Mutating an antibody against Small protein A

A phenylalanine sits at the end of a strand in Small protein A (TmRNA-binding), just before the chain turns through an isoleucine and a glycine. This greasy turn and the polar and charged residues around it form the site for the antibody Fv followed here. All structures are modeled, and every effect on binding is a computed estimate that has not been tested by experiment.

The target sequence, which may be one domain of the protein, is: MRYLFMIVVMLFITGCSSMTKENYDKLHVGMTYTEVRDIFGKANHCDSFIGMRDCMWGDETQYIKIKFVDDKVMLTSSKGLK

The starting antibody is: VH: QVQLVQSGAEVKKPGSSVKVSCKASGGSISDLALSWVRQAPGQGLEWMGWILPEYSATNYAQKFQGRVIITADESSNTAYMELNSLKSEDTAVYYCAKFFRDSSYSGGNYSDNALDIWGQGTMVTVSS VL: DIVLTQTPLSLPVSLGDQASISCRSSQSLVDDDIKAGVHWYLQKPGQSPKLLIYKNSIRFSGVPDRFSGSGSGTDFTLKISRVEAEDLGVYFCSQADYSHIVTFGAGTKLELK

This is the structural model for those sequences.
């Protein structure tokens, strides 16, 4: 009972995170910044330059990094996603 | 240090085209982001478009869409701006300039889209 | 497109005066994910523009500390604490951050009375 309840609570908490392998697999080249933001919410950090954005969600242990060129996804990488 | 050197002055007739060159030195053009800006005599600065040569990405001001073509040639380390269907109103000095990226200031949600290095300008005169 | 409105268009000064130039954007240059700002250029007669201030308030390398920039949102200001002869020319504000489109203010001519 208590062990099963703790498992359900843990799964519910992790199931609310947008930083999942399932959501990462939705990414493809050509997606707009707005489309990506609709999946993952506001990035923790973005560096921008004319025609480019380099954005990161998460932290050094669990992250998604996306380079946008002309507002379109060009490169993606991730770490620690479940 | 990157330098930008432009082609010489040109005199053109209405309805013709002009192609202004912008040769980079002190760095590869593929590492730059470049903008073309013009200035009619006694007037302000007018943006025409930018190019990211590494990605072959361009964006043009709506006013010039369909008349301007911005390209880059890595083998000659040179960018080009071609303006077609010239009119007398196109008489101006045409500048190429590079976008500055300040690596020491990476505050996330800020943009480093200032133009730090400008070519010397190319006078294009359109007259009958 | 974002319109930048500079005031005044002409600014007569005596050497040693303070000078203040305004740039107002038609839209806020701040959104949820990206803060943007203006850049300031000086164009002296017969020369290409030169970068003075970027991202509202950061002096470009080699720019004297008598130049300062401030502002946020829609209102931005360039100040010169003590005008020198080499400061005369046309000042432009610019933005390129929000819309991938570069726009310039119309310019402010700093000239002797």
């Amino acid at each position: 009972m208590r062990y099963l309840f703790m498992i359900v609570v843990m799964l519910f908490i992790t199931g609310c995170s947008s930083m999942t392998k399932e959501n990462y697999d939705k990414l493809h080249v050509g997606m707009t910044y707005t489309e990506v933001r609709d999946i993952f919410g506001k990035a923790n950090h973005c560096d921008s330059f004319i025609g480019m954005r380099d954005c990161m969600w998460g932290d050094e242990t669990q992250y998604i990094k996306i380079k946008f060129v002309d507002d379109k996804v060009m490169l993606t990488s991730s770490k620690g996603l479940k | 240090q990157v330098q930008l050197v432009q082609s010489g002055a040109e005199v053109k007739k209405p309805g013709s085209s002009v192609k202004v060159s912008c040769k980079a030195s002190g760095g590869s053009i593929s590492d730059l982001a470049l903008s073309w800006v013009r200035q009619a005599p006694g007037q302000g600065l007018e943006w025409m478009g930018w190019i990211l040569p590494e990605y072959s990405a361009t964006n043009y001001a709506q006013k010039f869409q369909g008349r301007v073509i911005i390209t880059a040639d890595e083998s000659s380390n040179t960018a080009y701006m071609e303006l077609n269907s010239l009119k007398s109103e196109d008489t101006a000095v045409y500048y190429c300039a590079k976008f500055f990226r300040d690596s020491s200031y990476s505050g996330g949600n800020y943009s480093d889209n200032a133009l730090d290095i400008w070519g010397q300008g190319t006078m294009v005169t359109v007259s009958s | 497109d974002i319109v930048l409105t500079q005031t005044p268009l002409s600014l007569p000064v005596s050497l040693g005066d303070q000078a203040s130039i305004s740039c107002r954007s038609s839209q806020s240059l701040v959104d949820d994910d990206i803060k943007a700002g203006v850049h300031w250029y000086l164009q002296k007669p017969g020369q290409s523009p030169k970068l003075l201030i970027y991202k509202n308030s950061i002096r470009f390398s080699g720019v004297p500390d008598r130049f300062s920039g401030s502002g946020s949102g829609t209102d931005f200001t360039l100040k010169i604490s003590r005008v020198e002869a080499e400061d005369l020319g046309v000042y432009f504000c610019s933005q390129a951050d929000y819309s991938h489109i570069v726009t310039f203010g119309a310019g402010t001519k700093l000239e002797l009375k």

Residues are numbered sequentially along each chain, not by an antibody scheme. At the start, heavy-chain A33, F99 and R101 lie against the phenylalanine, target F49, while heavy-chain W50 and L52 cover target I50, G51 and M52. Light-chain D32 and D33 form salt bridges with R37 on a target helix. Each step mutates the best design so far, called the incumbent, and is compared with it.

The first step pairs heavy-chain Y55→W with light-chain H100→D, and on this prediction the pair would make binding stronger. In CDR-H2, the tyrosine rests on target M52 and V69. Tryptophan leaves M52, keeps V69 and reaches K67, M74 and L75, a largely nonpolar strand surface that suits a broad ring. In CDR-L3, histidine only touches target G51, whereas aspartate also meets I50 and accepts a hydrogen bond from the G51 backbone. Either mutation could account for the gain, and both enter the incumbent.

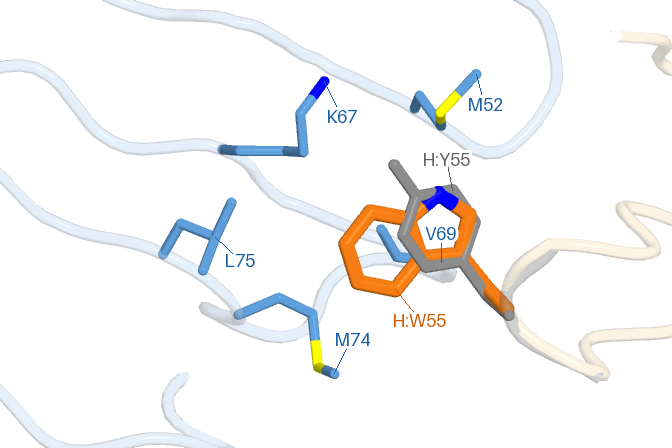
Heavy-chain Y55→W, with the old side chain in gray, the new one in orange, and target M52, K67, V69, M74 and L75 in blue. In every panel, a dashed line is a polar contact in that particular model; the text goes by what most predictions agree on, which may be fewer bonds.

What is modeled next is heavy-chain F99→H, and it appears to enhance binding. This CDR-H3 residue lies against target F49 and I50 both before and after, so the contacts do not explain the gain. Histidine keeps a flat ring while being smaller and more polar, which may suit its surroundings better. The mutation is kept.

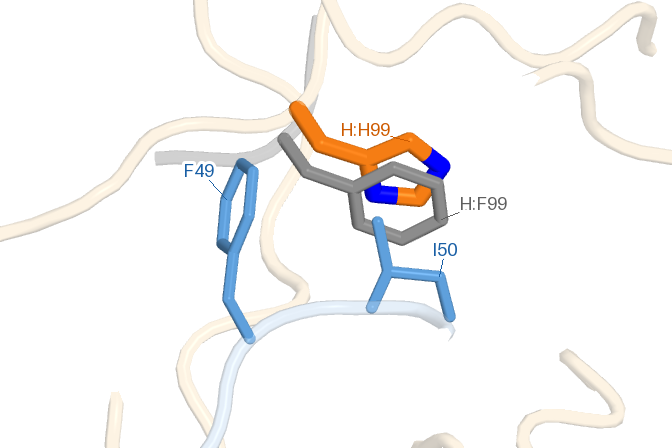
Heavy-chain F99→H beside target F49 and I50.

Consider light-chain I58→K. Relative to the incumbent, predicted affinity is essentially unchanged. Neither isoleucine nor lysine keeps a lasting contact with the target from this CDR-L2 position, which is probably why trading a hydrophobic side chain for a charged one matters so little. The incumbent retains isoleucine.

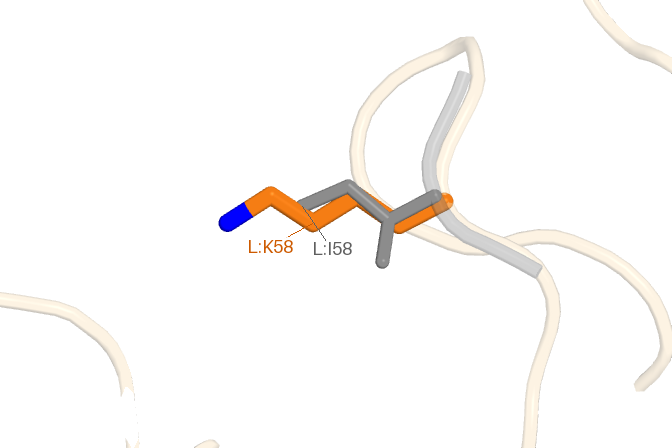
Light-chain I58→K, with no target residue near enough to be drawn.

For heavy-chain R101→W, the computed verdict is strongly detrimental. In the incumbent, this CDR-H3 arginine lies along target F49 and forms a salt bridge with target D54. Tryptophan still meets F49 and also touches target D47, but the bridge disappears, as does the hydrogen bond from light-chain D33 to target Y33. A rigid, bulky ring may fit poorly beside these acidic residues, where a flexible cation is at home. Arginine stays.

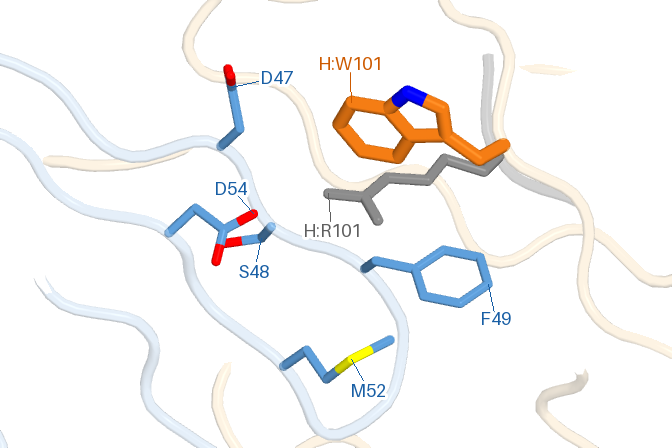
Heavy-chain R101→W with target D47, S48, F49, M52 and D54.

Heavy-chain L52→F would, on this prediction, make binding much weaker. The CDR-H2 leucine sits against target G51 and M52. With phenylalanine, the model finds no reliable bound arrangement, so there are no new contacts to interpret. One possibility is that the ring cannot fit so close to the turn. The mutation is dropped.

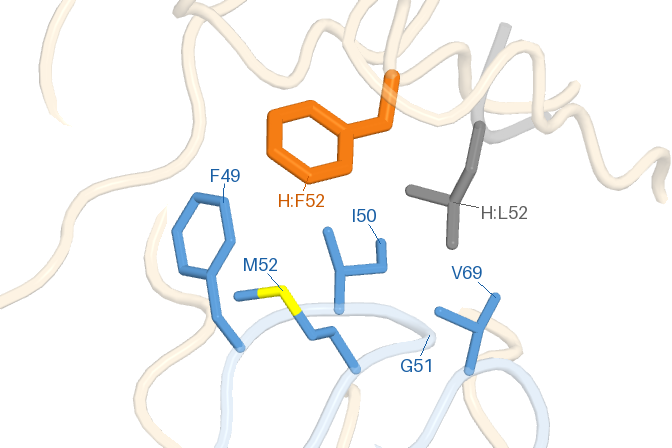
Heavy-chain L52→F with target F49, I50, G51, M52 and V69.

This step models heavy-chain W55→D together with heavy-chain S111→N, and the pair appears to impair binding. Aspartate forms a salt bridge with target K67 and still touches V69, but gives up the tryptophan's contacts with M74 and L75. In CDR-H3, asparagine settles against target S48, which serine only grazes. Light-chain D33 also gains a salt bridge with target K42. The new charge pairs may be poor compensation for lost nonpolar contact, although the two mutations cannot be judged separately. Neither is kept.

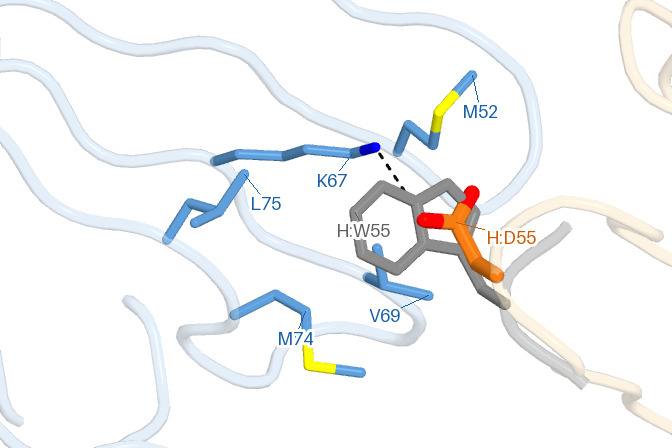
Heavy-chain W55→D with target M52, K67, V69, M74 and L75.

Now take heavy-chain S111→I, which raises predicted affinity over the incumbent. Where serine hardly reaches target S48, isoleucine rests on both S48 and F49. Its branched hydrocarbon probably helps by shielding more of the target's aromatic ring from water. The gain comes despite the loss of the hydrogen bond between light-chain D33 and target Y33, and isoleucine is carried forward.

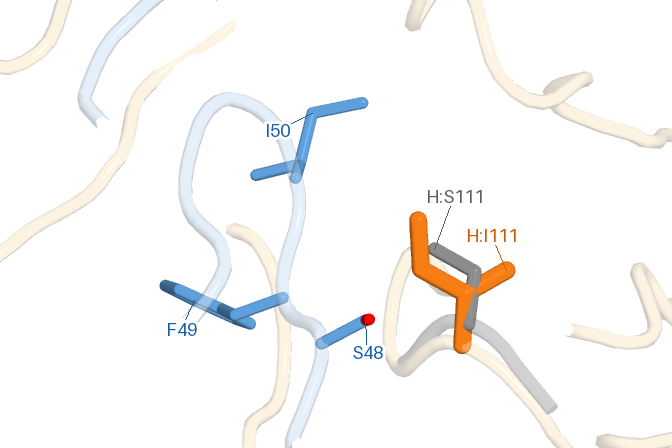
Heavy-chain S111→I beside target S48, F49 and I50.

The computed verdict on light-chain I34→F is beneficial. The CDR-L1 isoleucine only brushes target S48 and R53, while phenylalanine makes fuller contact with target Y33, C46 and R53. The ring seems to fill space that the shorter side chain leaves open, among aromatic, sulfur and guanidinium groups that all make good neighbors for it. Elsewhere, heavy-chain I111 now reaches target R53. Light-chain D33 leaves target K42, settles against target Y33 and recovers its hydrogen bond there. Phenylalanine joins the incumbent.

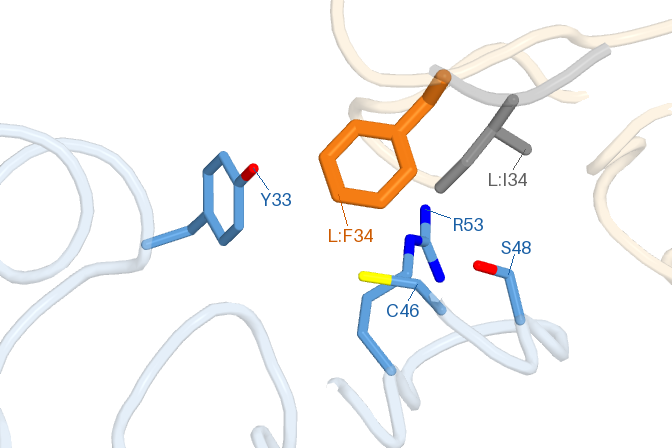
Light-chain I34→F with target Y33, C46, S48 and R53.

Heavy-chain D112→I is predicted to make binding much weaker. This CDR-H3 aspartate touches target F49, and its backbone hydrogen-bonds to the backbones of target S48 and I50. The isoleucine variant cannot be placed on the target with confidence. Backbone bonds do not directly require aspartate, so its side chain may instead help hold the loop in the shape that forms them. The incumbent stands.

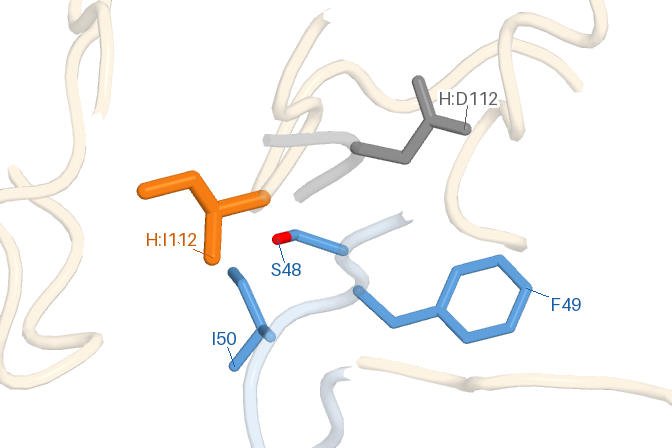
Heavy-chain D112→I beside target S48, F49 and I50.

When heavy-chain L52→H is modeled, it appears to impair binding. Histidine keeps the leucine's contacts with target G51 and M52, adds F49 and hydrogen-bonds to the backbone of target I50, while heavy-chain I111 loses touch with target R53. The local contacts look richer, but they may not repay the cost of stripping water from a polar ring and fitting it into a space suited to leucine. Leucine is retained.

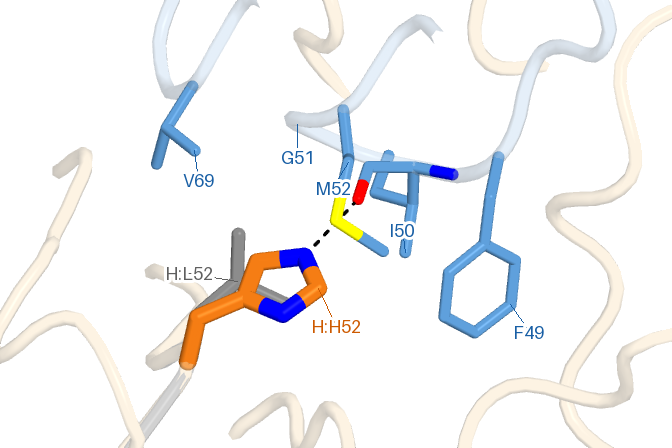
Heavy-chain L52→H with target F49, I50, G51, M52 and V69.

Consider heavy-chain R101→K, which leaves predicted affinity about level with the incumbent. Lysine lies against target F49 as arginine does, but lacks the salt bridge to target D54. That bridge therefore looks dispensable, and its loss alone is unlikely to explain the tryptophan result. A long, flexible, positively charged side chain is what the two tolerated residues share. With nothing gained, arginine stays.

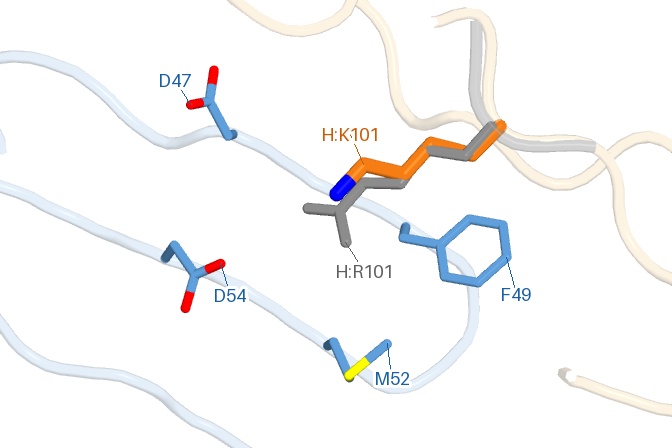
Heavy-chain R101→K with target D47, F49, M52 and D54.

The heavy-chain L52→V variant is computed to be strongly detrimental. Valine, shorter by a carbon, holds on to target M52 but no longer reaches G51. Heavy-chain I111 also loses target F49 and R53, and light-chain D100 no longer rests against target G51. Taken with the phenylalanine and histidine results, this suggests that leucine's particular length and shape help seat the turn against both antibody chains. Valine is set aside.

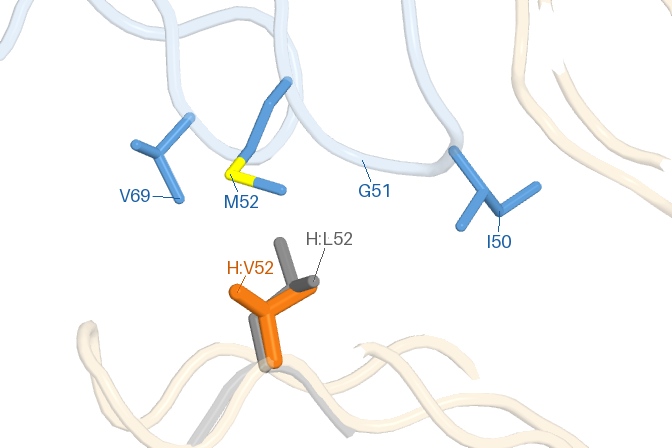
Heavy-chain L52→V with target I50, G51, M52 and V69.

On this prediction, heavy-chain D112→R would make binding much weaker. In place of the aspartate's backbone pairing with target S48 and I50, the model offers no dependable arrangement of the complex. A branched hydrophobe and a long cation have now both fared badly here, consistent with a loop that depends on a small or acidic residue. Aspartate remains.

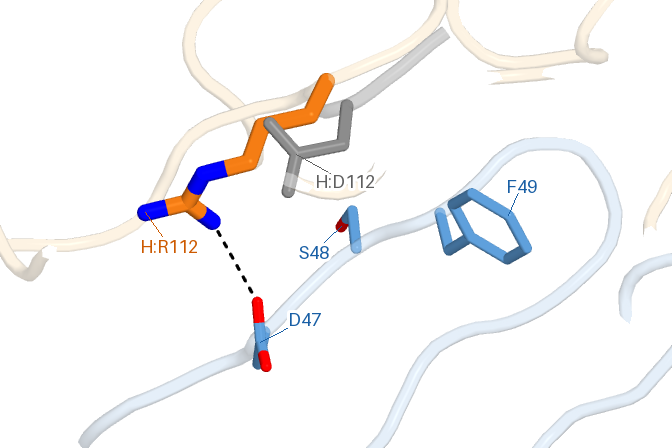
Heavy-chain D112→R beside target D47, S48 and F49.

Modeled together, heavy-chain N109→I and I111→N appear to impair binding. At CDR-H3 position 109, asparagine hydrogen-bonds to target H45, while isoleucine finds no stable partner. At position 111, asparagine keeps target S48 but gives up F49 and R53. A salt bridge from light-chain D100 to target R53 is lost too. Polar and nonpolar contacts vanish at once, so the decline cannot be assigned to either mutation, and both are discarded.

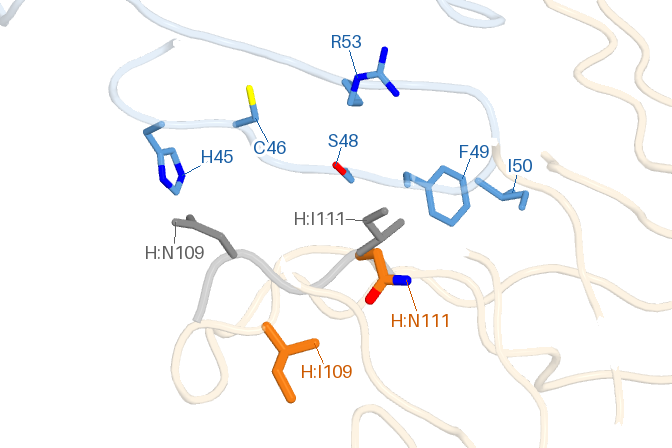
Heavy-chain N109→I and I111→N with target H45, C46, S48, F49, I50 and R53.

Take heavy-chain F100→G with light-chain F34→M. Relative to the incumbent, predicted affinity falls sharply. Heavy-chain position 100, in CDR-H3, only skims target F49 with either residue. Methionine trades the light-chain ring's contacts with target Y33, C46 and R53 for a faint touch on S48 and R53.

Nearby, heavy-chain R101 loses its bridge to target D54, heavy-chain I111 leaves target R53, and heavy-chain D112 loses its backbone bond to target S48. A new hydrogen bond from heavy-chain N113 to the target I50 backbone and a salt bridge from light-chain D32 to target K42 do not make up the difference. Glycine may loosen CDR-H3, methionine may underfill its space, or both. Neither is adopted.

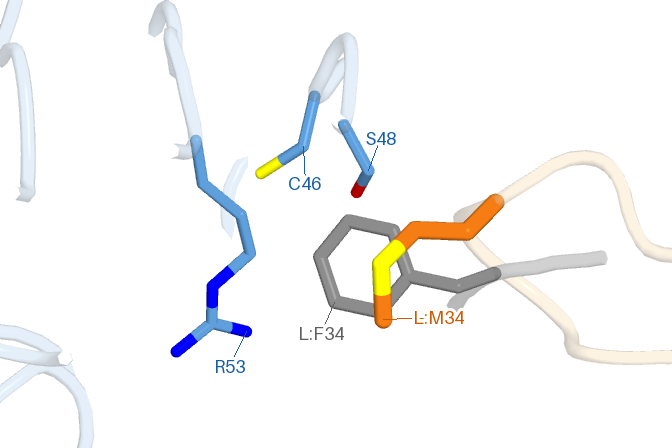
Light-chain F34→M, with the old binder laid onto the new pose and target C46, S48 and R53 drawn.

For heavy-chain A33→G, the computed verdict is inconsequential. The CDR-H1 alanine touches target F49, and removing its methyl group leaves only a marginal contact. Heavy-chain L52 now meets that ring, which may offset the loss. The incumbent keeps alanine.

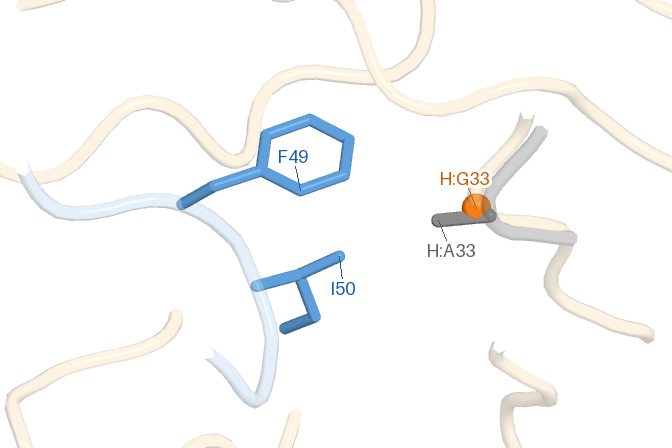
Heavy-chain A33→G beside target F49 and I50.

The best design overall carries heavy-chain Y55→W, F99→H and S111→I with light-chain I34→F and H100→D. It is predicted to bind far better than the starting antibody, and its interface is modeled with confidence.

Its sequence is: VH: QVQLVQSGAEVKKPGSSVKVSCKASGGSISDLALSWVRQAPGQGLEWMGWILPEWSATNYAQKFQGRVIITADESSNTAYMELNSLKSEDTAVYYCAKHFRDSSYSGGNYIDNALDIWGQGTMVTVSS VL: DIVLTQTPLSLPVSLGDQASISCRSSQSLVDDDFKAGVHWYLQKPGQSPKLLIYKNSIRFSGVPDRFSGSGSGTDFTLKISRVEAEDLGVYFCSQADYSDIVTFGAGTKLELK

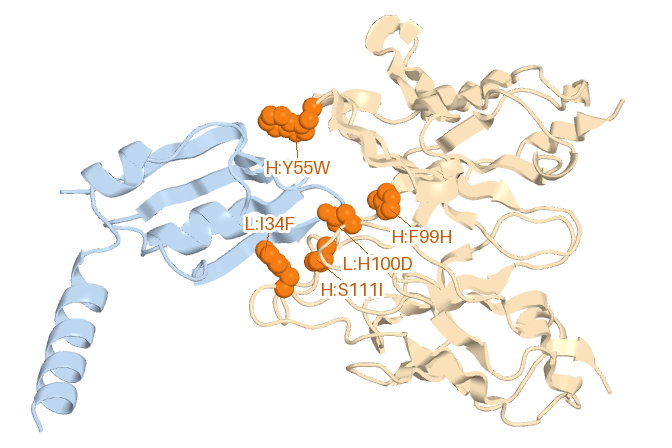
The whole final complex, with the target in pale blue, the antibody in pale orange and the side chains that differ from the start as orange spheres.

The predictions favor a binder that closely encloses the target's turn from F49 to M52. On the heavy chain, that means leucine at 52, histidine over phenylalanine at 99, isoleucine over serine at 111, and arginine or lysine at 101. They also favor aspartate at heavy-chain 112, where the antibody's backbone pairs with the target's.

Around this core, they favor phenylalanine at light-chain 34, against target Y33, C46 and R53. Tryptophan at heavy-chain 55, over target V69, M74 and L75, and aspartate at light-chain 100, beside target G51 and R53, are supported as a pair. Heavy-chain 33 tolerates glycine, and light-chain 58 tolerates lysine.

The predictions argue against a ring or a shorter branch at heavy-chain 52, a bulky aromatic at heavy-chain 101, and a hydrophobic or long basic residue at heavy-chain 112. Paired mutations also suggest caution about removing heavy-chain F100 or N109. An added hydrogen bond or salt bridge is no guarantee of better predicted binding on this target, particularly when it displaces a well-fitted nonpolar side chain.